Student: The target is the mRNA interferase ChpB from Pseudomonadota: MAKYNFKRGDIITVCLNPVVGNELQGESRPALVLSDHTFHNLGFMMIAPITQGNAALARNNGFAVTLSGTGCKTQGVIVAYQSRIIDFKGRNAKKVESVPDYILAETQDIIEAILKD

The starting binder is an antibody Fv, numbered sequentially along each chain: VH: EVQLLESGGGLVQPGGSLRLSCAASGFTFSNYIMSWVRQAPGKGLEWVSSIYPSRGYKYYADSVKGRFTISRDNSKNTLYLQMNSLRAEDTAVYYCARTGPILGYYIGGFDVWGQGTTVTVSS VL: QAVLTQPASLSASPGASASLTCTLRSGINVGRNEIYWYQQKPGSPPQYLLRYLSDSDKQQGSGVPSRFSGSKDASANAGILLISGLQSEDEADYYCMIRHGYAKVFGGGTKLTVL

Folding the sequences together gives this model.
């Protein structure tokens, strides 16, 4: 059985295809894991995709977190407004690194602002 | 219009304490990272502390860790800085500053500043 | 070694251009870091001018004239603030800043004199 010990704050690569419309796609797209490893036991994961090619557009749309200055190998912006739940087992998920705590906090704050009054 | 107004500065002896306040208006305070930045007389800018809006994560410059505590009251749109064990080198104008990245502005820096409140630590 | 180094002063004539540099410490790659710029006039708080990561990821502060622009010199490991068409009101102190971990780190500032 493949190892699926992913945790909140991990950057993974994952297949996000298929998608519709303006949803970010890719066979091996970097994404931030937002959900807890206990939740992952259900076979699902909440992620926010990371983009480099459309970083300026994502930042202009808002609700995005830059990885600049973090020391992460992964570059670009976390697109918090495109967060989604995926079935990760069939999507070739692989851990790359973990973000610093303040990046996770920034992303969580955006999601909370989207969800609350 | 977006406004930040600091208060609570004054003259204090070394080892003393002060509590700074920053009243915010004209924006949804609870959606922003808030910060304190200080400037000693004739010197440059020094980041002091930041507080995140929802999870209460707090970060401090090494020069103030263990002596200063940042806090916020979102129901009162107010940012605070409790300064204990004050030293002469803490003498500065203290600015309240608004930071992102909440609600999509790229502003990872400080886009709105108060006029500052002066803290003088002198025997 | 300082995280960010700025020259203490710079002079330029009205109508000319000024190029203000912000050099990052060895080991911190300017290409991986977003450079923020602030202007401060005597007796006033700083004001946000712009940020620059790349030509495709940059942003001008609200109300900041387009004659202020950011760039980078990778060979010098430096961010650059270019002010073209200098006017007397551009005389001010200019600070660069980066995020360095969870901290915000300022340069020492450059006093720009417009003669």

Where do they meet?

Tutor: VH lies against the target helix spanning Tyr102 to Ala113, which includes the acidic Glu106 and Asp109. VL also reaches that helix, along with target Arg59 and the loop around Gly69. Antibody residues are marked VH or VL; all others belong to the target. The structures are modelled and every verdict on binding is predicted from them, so nothing here is measured.

Student: What happens with isoleucine in place of VH Arg55 and threonine in place of VL Arg99?

Tutor: VH Arg55 hydrogen-bonds to Gln108, while VL Arg99 rests on target Tyr102 and forms a salt bridge with Glu106. This mutant ranks far worse, so the start remains our baseline. No reliable pose emerges to explain why, though losing positive charges beside an acidic helix is a plausible cause.

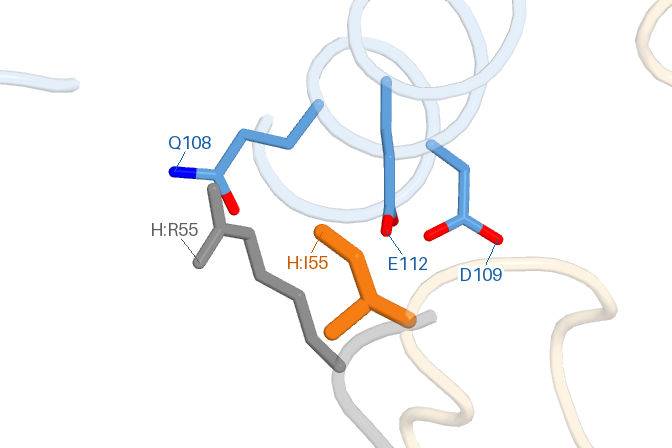
Isoleucine (orange) in place of VH Arg55 (gray), with target Gln108, Asp109 and Glu112 (blue). Throughout, dashed lines are the polar contacts of just the one model drawn; the description keeps to bonds found in a majority of the models.

Student: How about glutamine in place of VL Arg51 and tyrosine in place of VL Ser56?

Tutor: The framework arginine sits near the similarly charged Arg59, and the serine grazes Ala56. The prediction hardly moves, and neither replacement is kept. Both new residues only brush the target, so removing the repulsion seems insufficient here.

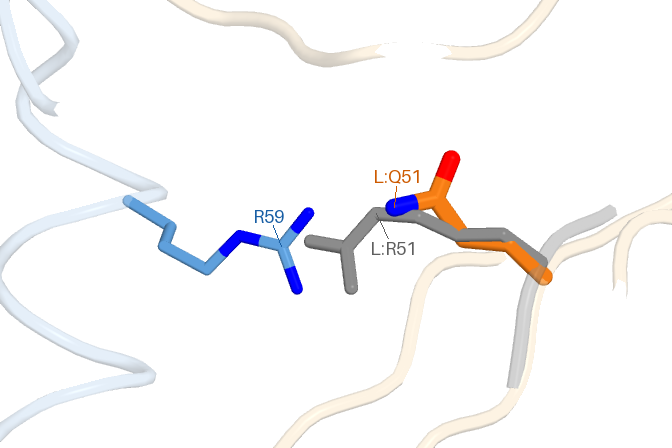
Glutamine in place of VL Arg51, with target Arg59.

Student: And aspartate in place of VL Glu34, again with glutamine in place of VL Arg51?

Tutor: Both old residues face Arg59, the glutamate through a salt bridge. The pair is predicted to boost binding and becomes the baseline. VL Asp34 keeps the bridge and adds backbone and side-chain hydrogen bonds to Ser68, while the glutamine makes little contact. The shorter acid probably fits better between its partners, although reduced repulsion may help too.

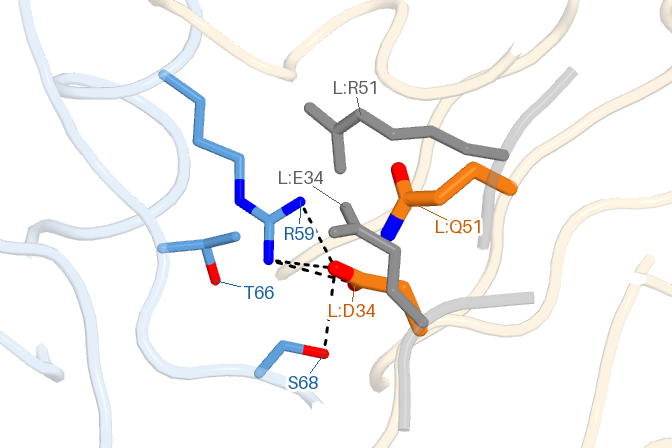
Aspartate in place of VL Glu34 and glutamine in place of VL Arg51, with target Arg59, Thr66 and Ser68.

Student: What about valine in place of VH Ile102, with glutamate in place of VL Asp34?

Tutor: The isoleucine now lies against Ala113, and the aspartate holds Arg59 and Ser68. This mutant comes out behind in the prediction and is dropped. Valine merely skims Gly62, and glutamate keeps the salt bridge but loses the Ser68 bonds. That fits a preference for the shorter acid, though either replacement could contribute.

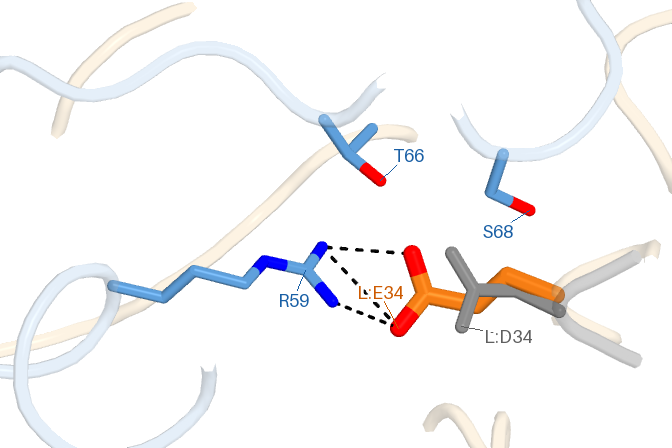
Glutamate in place of VL Asp34, with target Arg59, Thr66 and Ser68.

Student: Suppose there is isoleucine in place of VL Gly31 and glutamate in place of VL Asp57?

Tutor: The glycine has no lasting contact; the aspartate touches Ala56 and pairs with Arg59. Predicted binding is about the same, so the baseline stands. Isoleucine finds no steady partner, while glutamate keeps the bridge and lies across Ala55, Ala56 and Arg59. Here charge apparently matters more than length.

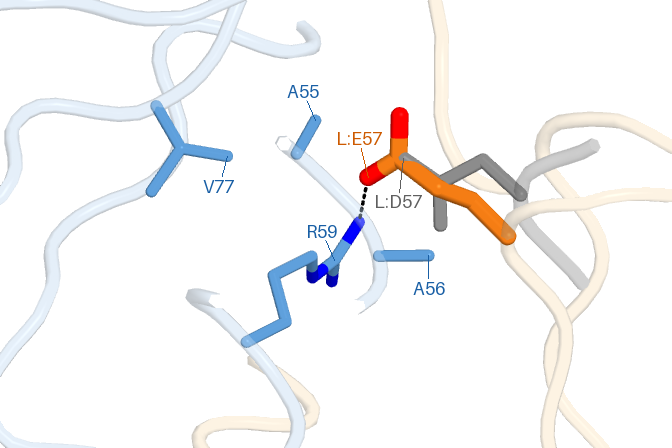
Glutamate in place of VL Asp57, with target Ala55, Ala56, Arg59 and Val77.

Student: What of lysine in place of VH Ile102 and histidine in place of VL Arg32?

Tutor: The isoleucine contacts Ala113. The arginine bonds to the backbones of Gly69, Cys72 and Lys73 and leans on Gln75. The mutant ranks roughly level and is not adopted. Histidine retains the Gly69 and Gln75 contacts, which may be enough. Lysine scarcely reaches the target, suggesting that VH position 102 is tolerant and the earlier loss with valine owes more to its glutamate partner.

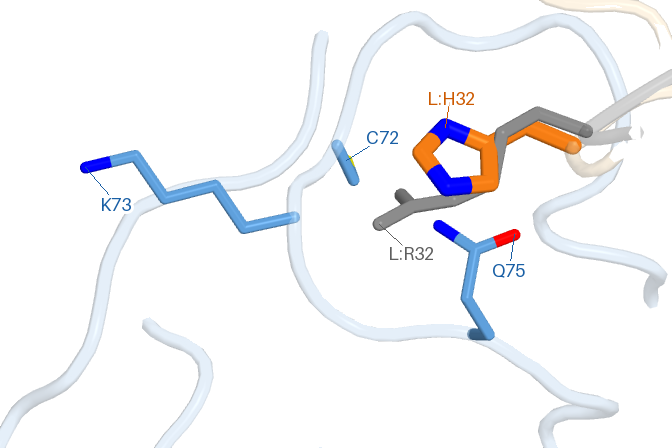
Histidine in place of VL Arg32, with target Cys72, Lys73 and Gln75.

Student: How does arginine in place of VH Ser54 fare with tyrosine in place of VH Gly104?

Tutor: The serine rests on Asp109, and the glycine only brushes Arg59, Gly62 and Phe63. This mutant is expected to be a stronger binder, and both replacements enter the baseline. Arginine stretches along Asp109 and Ala113 to bond with the backbones of Lys116 and Asp117. Tyrosine nestles against Phe63, Ile110 and Ala113, its backbone pairing with those of Phe63 and Ala64. Covering that hydrophobic patch and reaching the target's acidic end could both help.

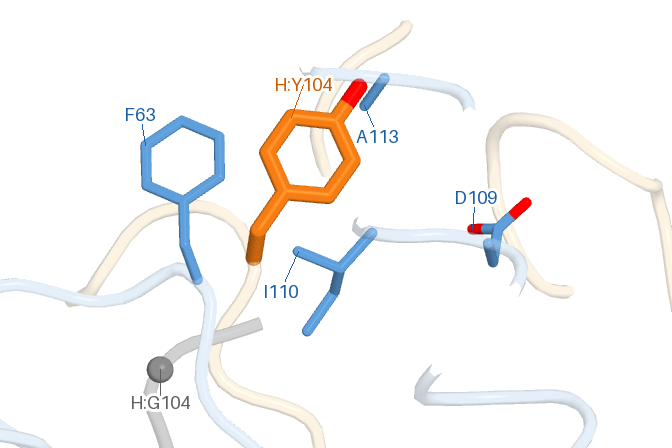
Tyrosine in place of VH Gly104, the old binder overlaid on the new pose, with target Phe63, Asp109, Ile110 and Ala113.

Student: And serine in place of VH Arg54, with tryptophan in place of VL Tyr102?

Tutor: The arginine spans Asp109 to Asp117, and the tyrosine meets the target's own Tyr102. The pair is predicted to diminish binding and is set aside. Tryptophan preserves the aromatic contact, but serine reaches only Asp109, so the arginine's lost reach is the likelier cause.

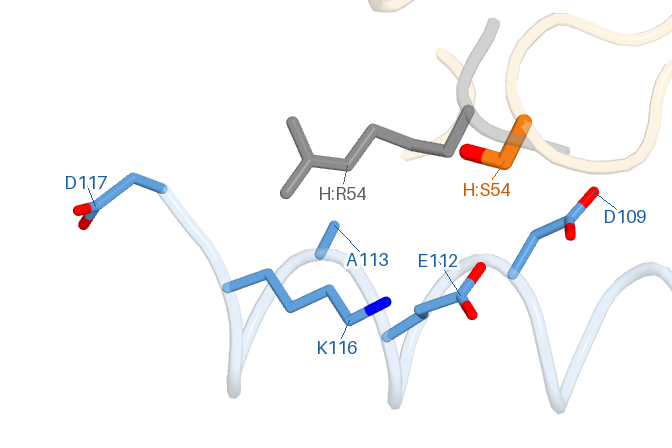
Serine in place of VH Arg54, with target Asp109, Glu112, Ala113, Lys116 and Asp117.

Student: What about alanine in place of VH Arg54 and tyrosine in place of VL Asp34?

Tutor: The arginine holds the target's tail, and the aspartate links Arg59 and Ser68. By the model, this mutant is far less likely to bind, so the baseline stays. Alanine touches only Asp109; tyrosine lies on Thr66 and Ser68 without the salt bridge or hydrogen bonds. Losing polar anchors on both chains probably explains the size of the drop.

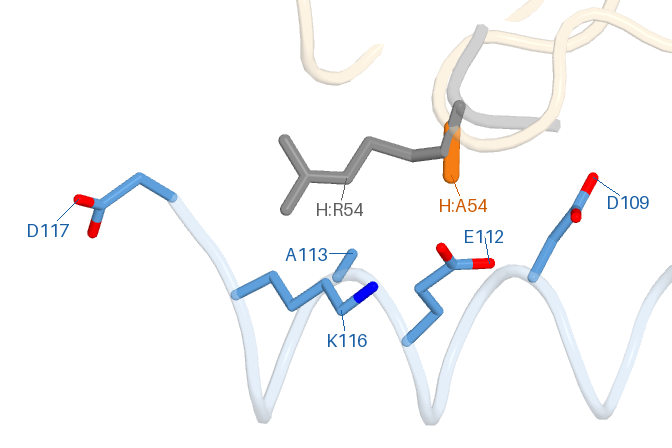
Alanine in place of VH Arg54, with target Asp109, Glu112, Ala113, Lys116 and Asp117.

Student: What follows from serine in place of VH Arg55 and phenylalanine in place of VH Tyr104?

Tutor: The arginine bonds to Gln108 and runs along Asp109 and Glu112; the tyrosine covers the Phe63 patch. The mutant ranks worse and is not kept. Serine bonds only to Asp109. Phenylalanine leaves the patch and the backbone pairing, just grazing Asn60, Asn61 and Gly62. An aromatic ring alone may not hold this arrangement, though the serine clouds the comparison.

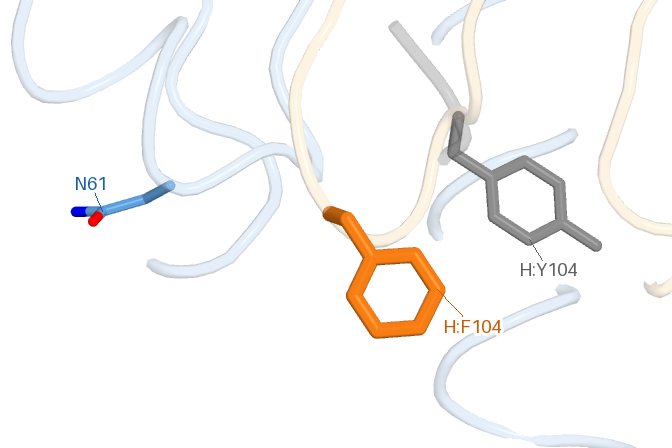
Phenylalanine in place of VH Tyr104, the old binder overlaid on the new pose, with target Asn61.

Student: How about asparagine in place of VH Ile107 and phenylalanine in place of VL Leu53?

Tutor: The isoleucine sits on Thr66, and the leucine hardly meets Arg59. Expected binding is essentially unchanged, and the baseline holds. Asparagine still contacts Thr66, suggesting that this spot needs no hydrophobic side chain, and phenylalanine only skims Ser68.

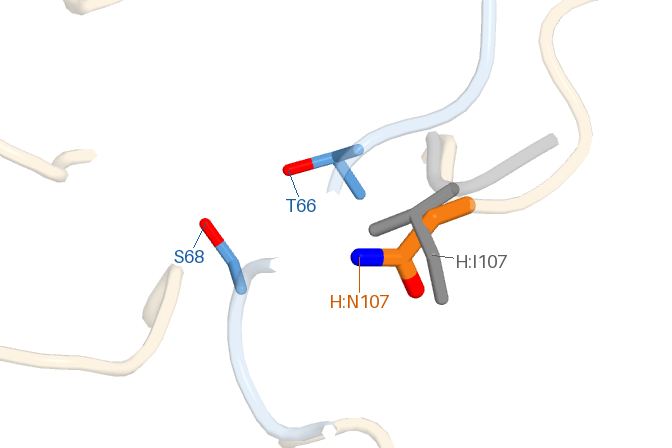
Asparagine in place of VH Ile107, with target Thr66 and Ser68.

Student: And proline in place of VH Leu103, with threonine in place of VL Gly101?

Tutor: The leucine meets Phe63 through packing and a backbone hydrogen bond; the glycine brushes Gly69 and target Tyr102. The prediction is about even, and neither is carried forward. Proline, which lacks an amide hydrogen, loses the bond and most of the contact, while threonine's backbone bonds to target Tyr102. These changes may offset each other, or both may matter little.

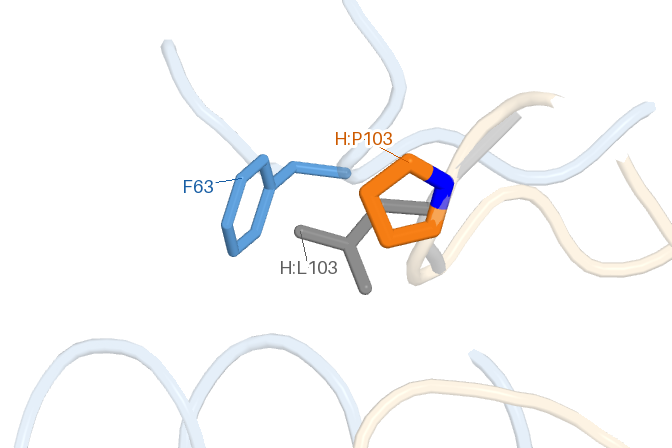
Proline in place of VH Leu103, with target Phe63.

Student: What happens with serine in place of VH Arg55 and asparagine in place of VL Arg32?

Tutor: The VH arginine contacts Gln108, Asp109 and Glu112; the VL arginine contacts Ser68, Gly69, Cys72 and Gln75. A weaker binder is expected, so both arginines stay. Serine holds only Asp109, and asparagine keeps just its backbone bonds to Ser68 and Gly69. Both seem too short for the more distant partners.

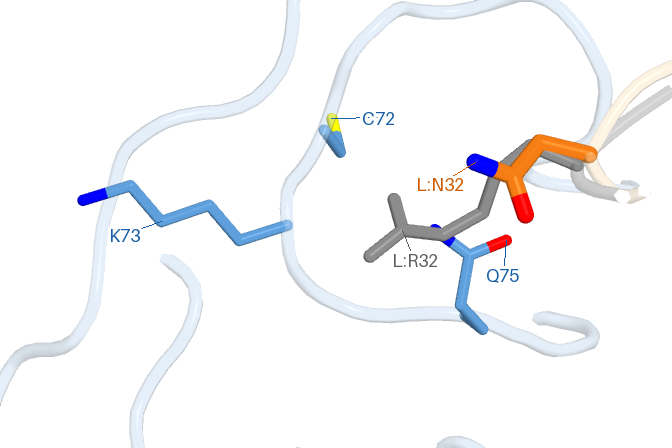
Asparagine in place of VL Arg32, with target Cys72, Lys73 and Gln75.

Student: What of serine in place of VL Arg32 and tyrosine in place of VL Asn33?

Tutor: The arginine spans the loop from Ser68 to Gln75, which the asparagine touches only lightly. In the prediction this mutant comes out behind, leaving the baseline intact. Serine keeps the Ser68 and Gly69 bonds but loses Cys72 and Gln75, while tyrosine settles on Gly69. Since the tolerated histidine retains Gln75, that contact may be the useful one.

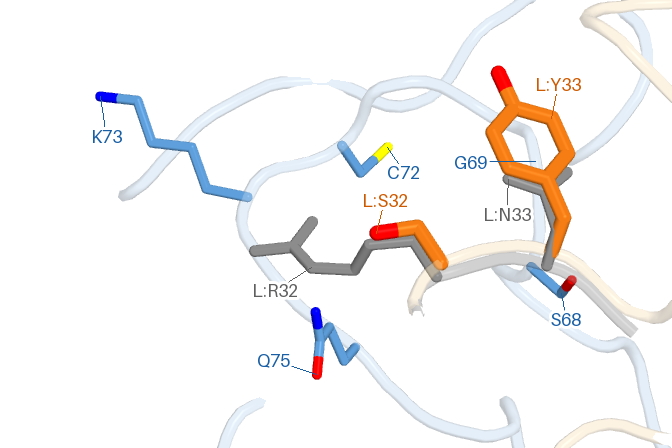
Serine in place of VL Arg32 and tyrosine in place of VL Asn33, with target Ser68, Gly69, Cys72, Lys73 and Gln75.

Student: And proline in place of VH Tyr59, with glutamine in place of VH Tyr104?

Tutor: VH Tyr59 rests on target Tyr102, and VH Tyr104 on Phe63, Ile110 and Ala113. The mutant ranks worse and is discarded. Proline has no stable contact, and glutamine, like phenylalanine, only grazes Asn60 to Gly62. Losing either tyrosine's packing could account for the decline.

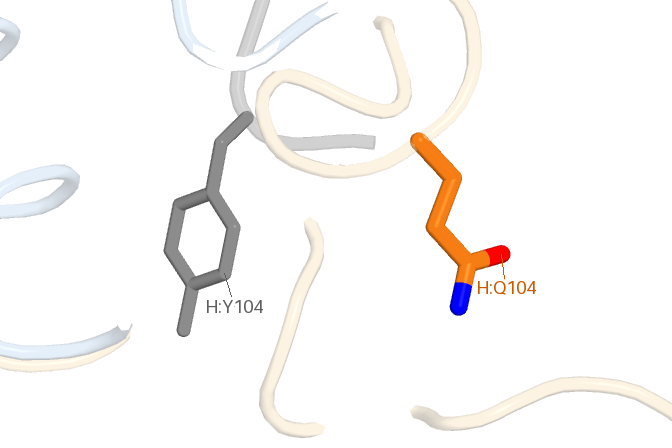
Glutamine in place of VH Tyr104, the old binder overlaid on the new pose.

Student: Which design is best overall?

Tutor: The baseline carrying VH Arg54, VH Tyr104, VL Asp34 and VL Gln51. It ranks far better than the start, with moderate confidence in its predicted interface. Its sequence is: VH: EVQLLESGGGLVQPGGSLRLSCAASGFTFSNYIMSWVRQAPGKGLEWVSSIYPRRGYKYYADSVKGRFTISRDNSKNTLYLQMNSLRAEDTAVYYCARTGPILYYYIGGFDVWGQGTTVTVSS VL: QAVLTQPASLSASPGASASLTCTLRSGINVGRNDIYWYQQKPGSPPQYLLQYLSDSDKQQGSGVPSRFSGSKDASANAGILLISGLQSEDEADYYCMIRHGYAKVFGGGTKLTVL

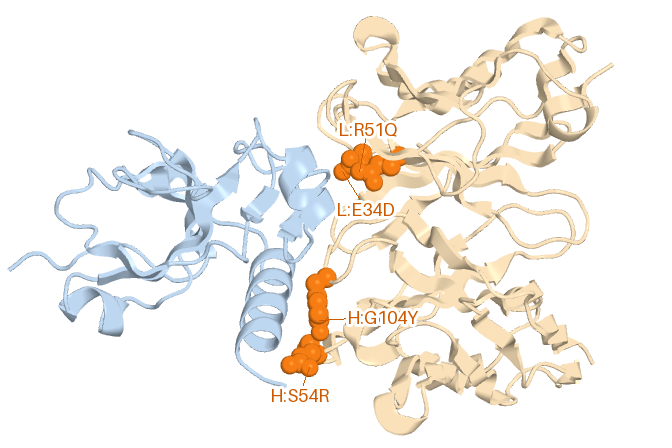
The whole final complex, with the target pale blue, the binder pale orange and side chains that differ from the start as orange spheres.

Student: So what does this target want from a binder?

Tutor: The predictions favor tyrosine at VH 104, covering Phe63, Ile110 and Ala113 while its loop pairs with the target backbone. They favor long, positive side chains along the acidic helix, with arginines at VH 54, VH 55 and VL 99. Around Arg59 they favor acids: aspartate at VL 34, which also bonds to Ser68, and either acid at VL 57. At VL 32, arginine or histidine reaches Gln75.

They argue against shortening those arginines to small residues, putting glutamate or tyrosine at VL 34, or using phenylalanine or glutamine at VH 104. Extra bulk at the fringe brings no evident gain. Because the replacements come in pairs, each position's share remains an inference.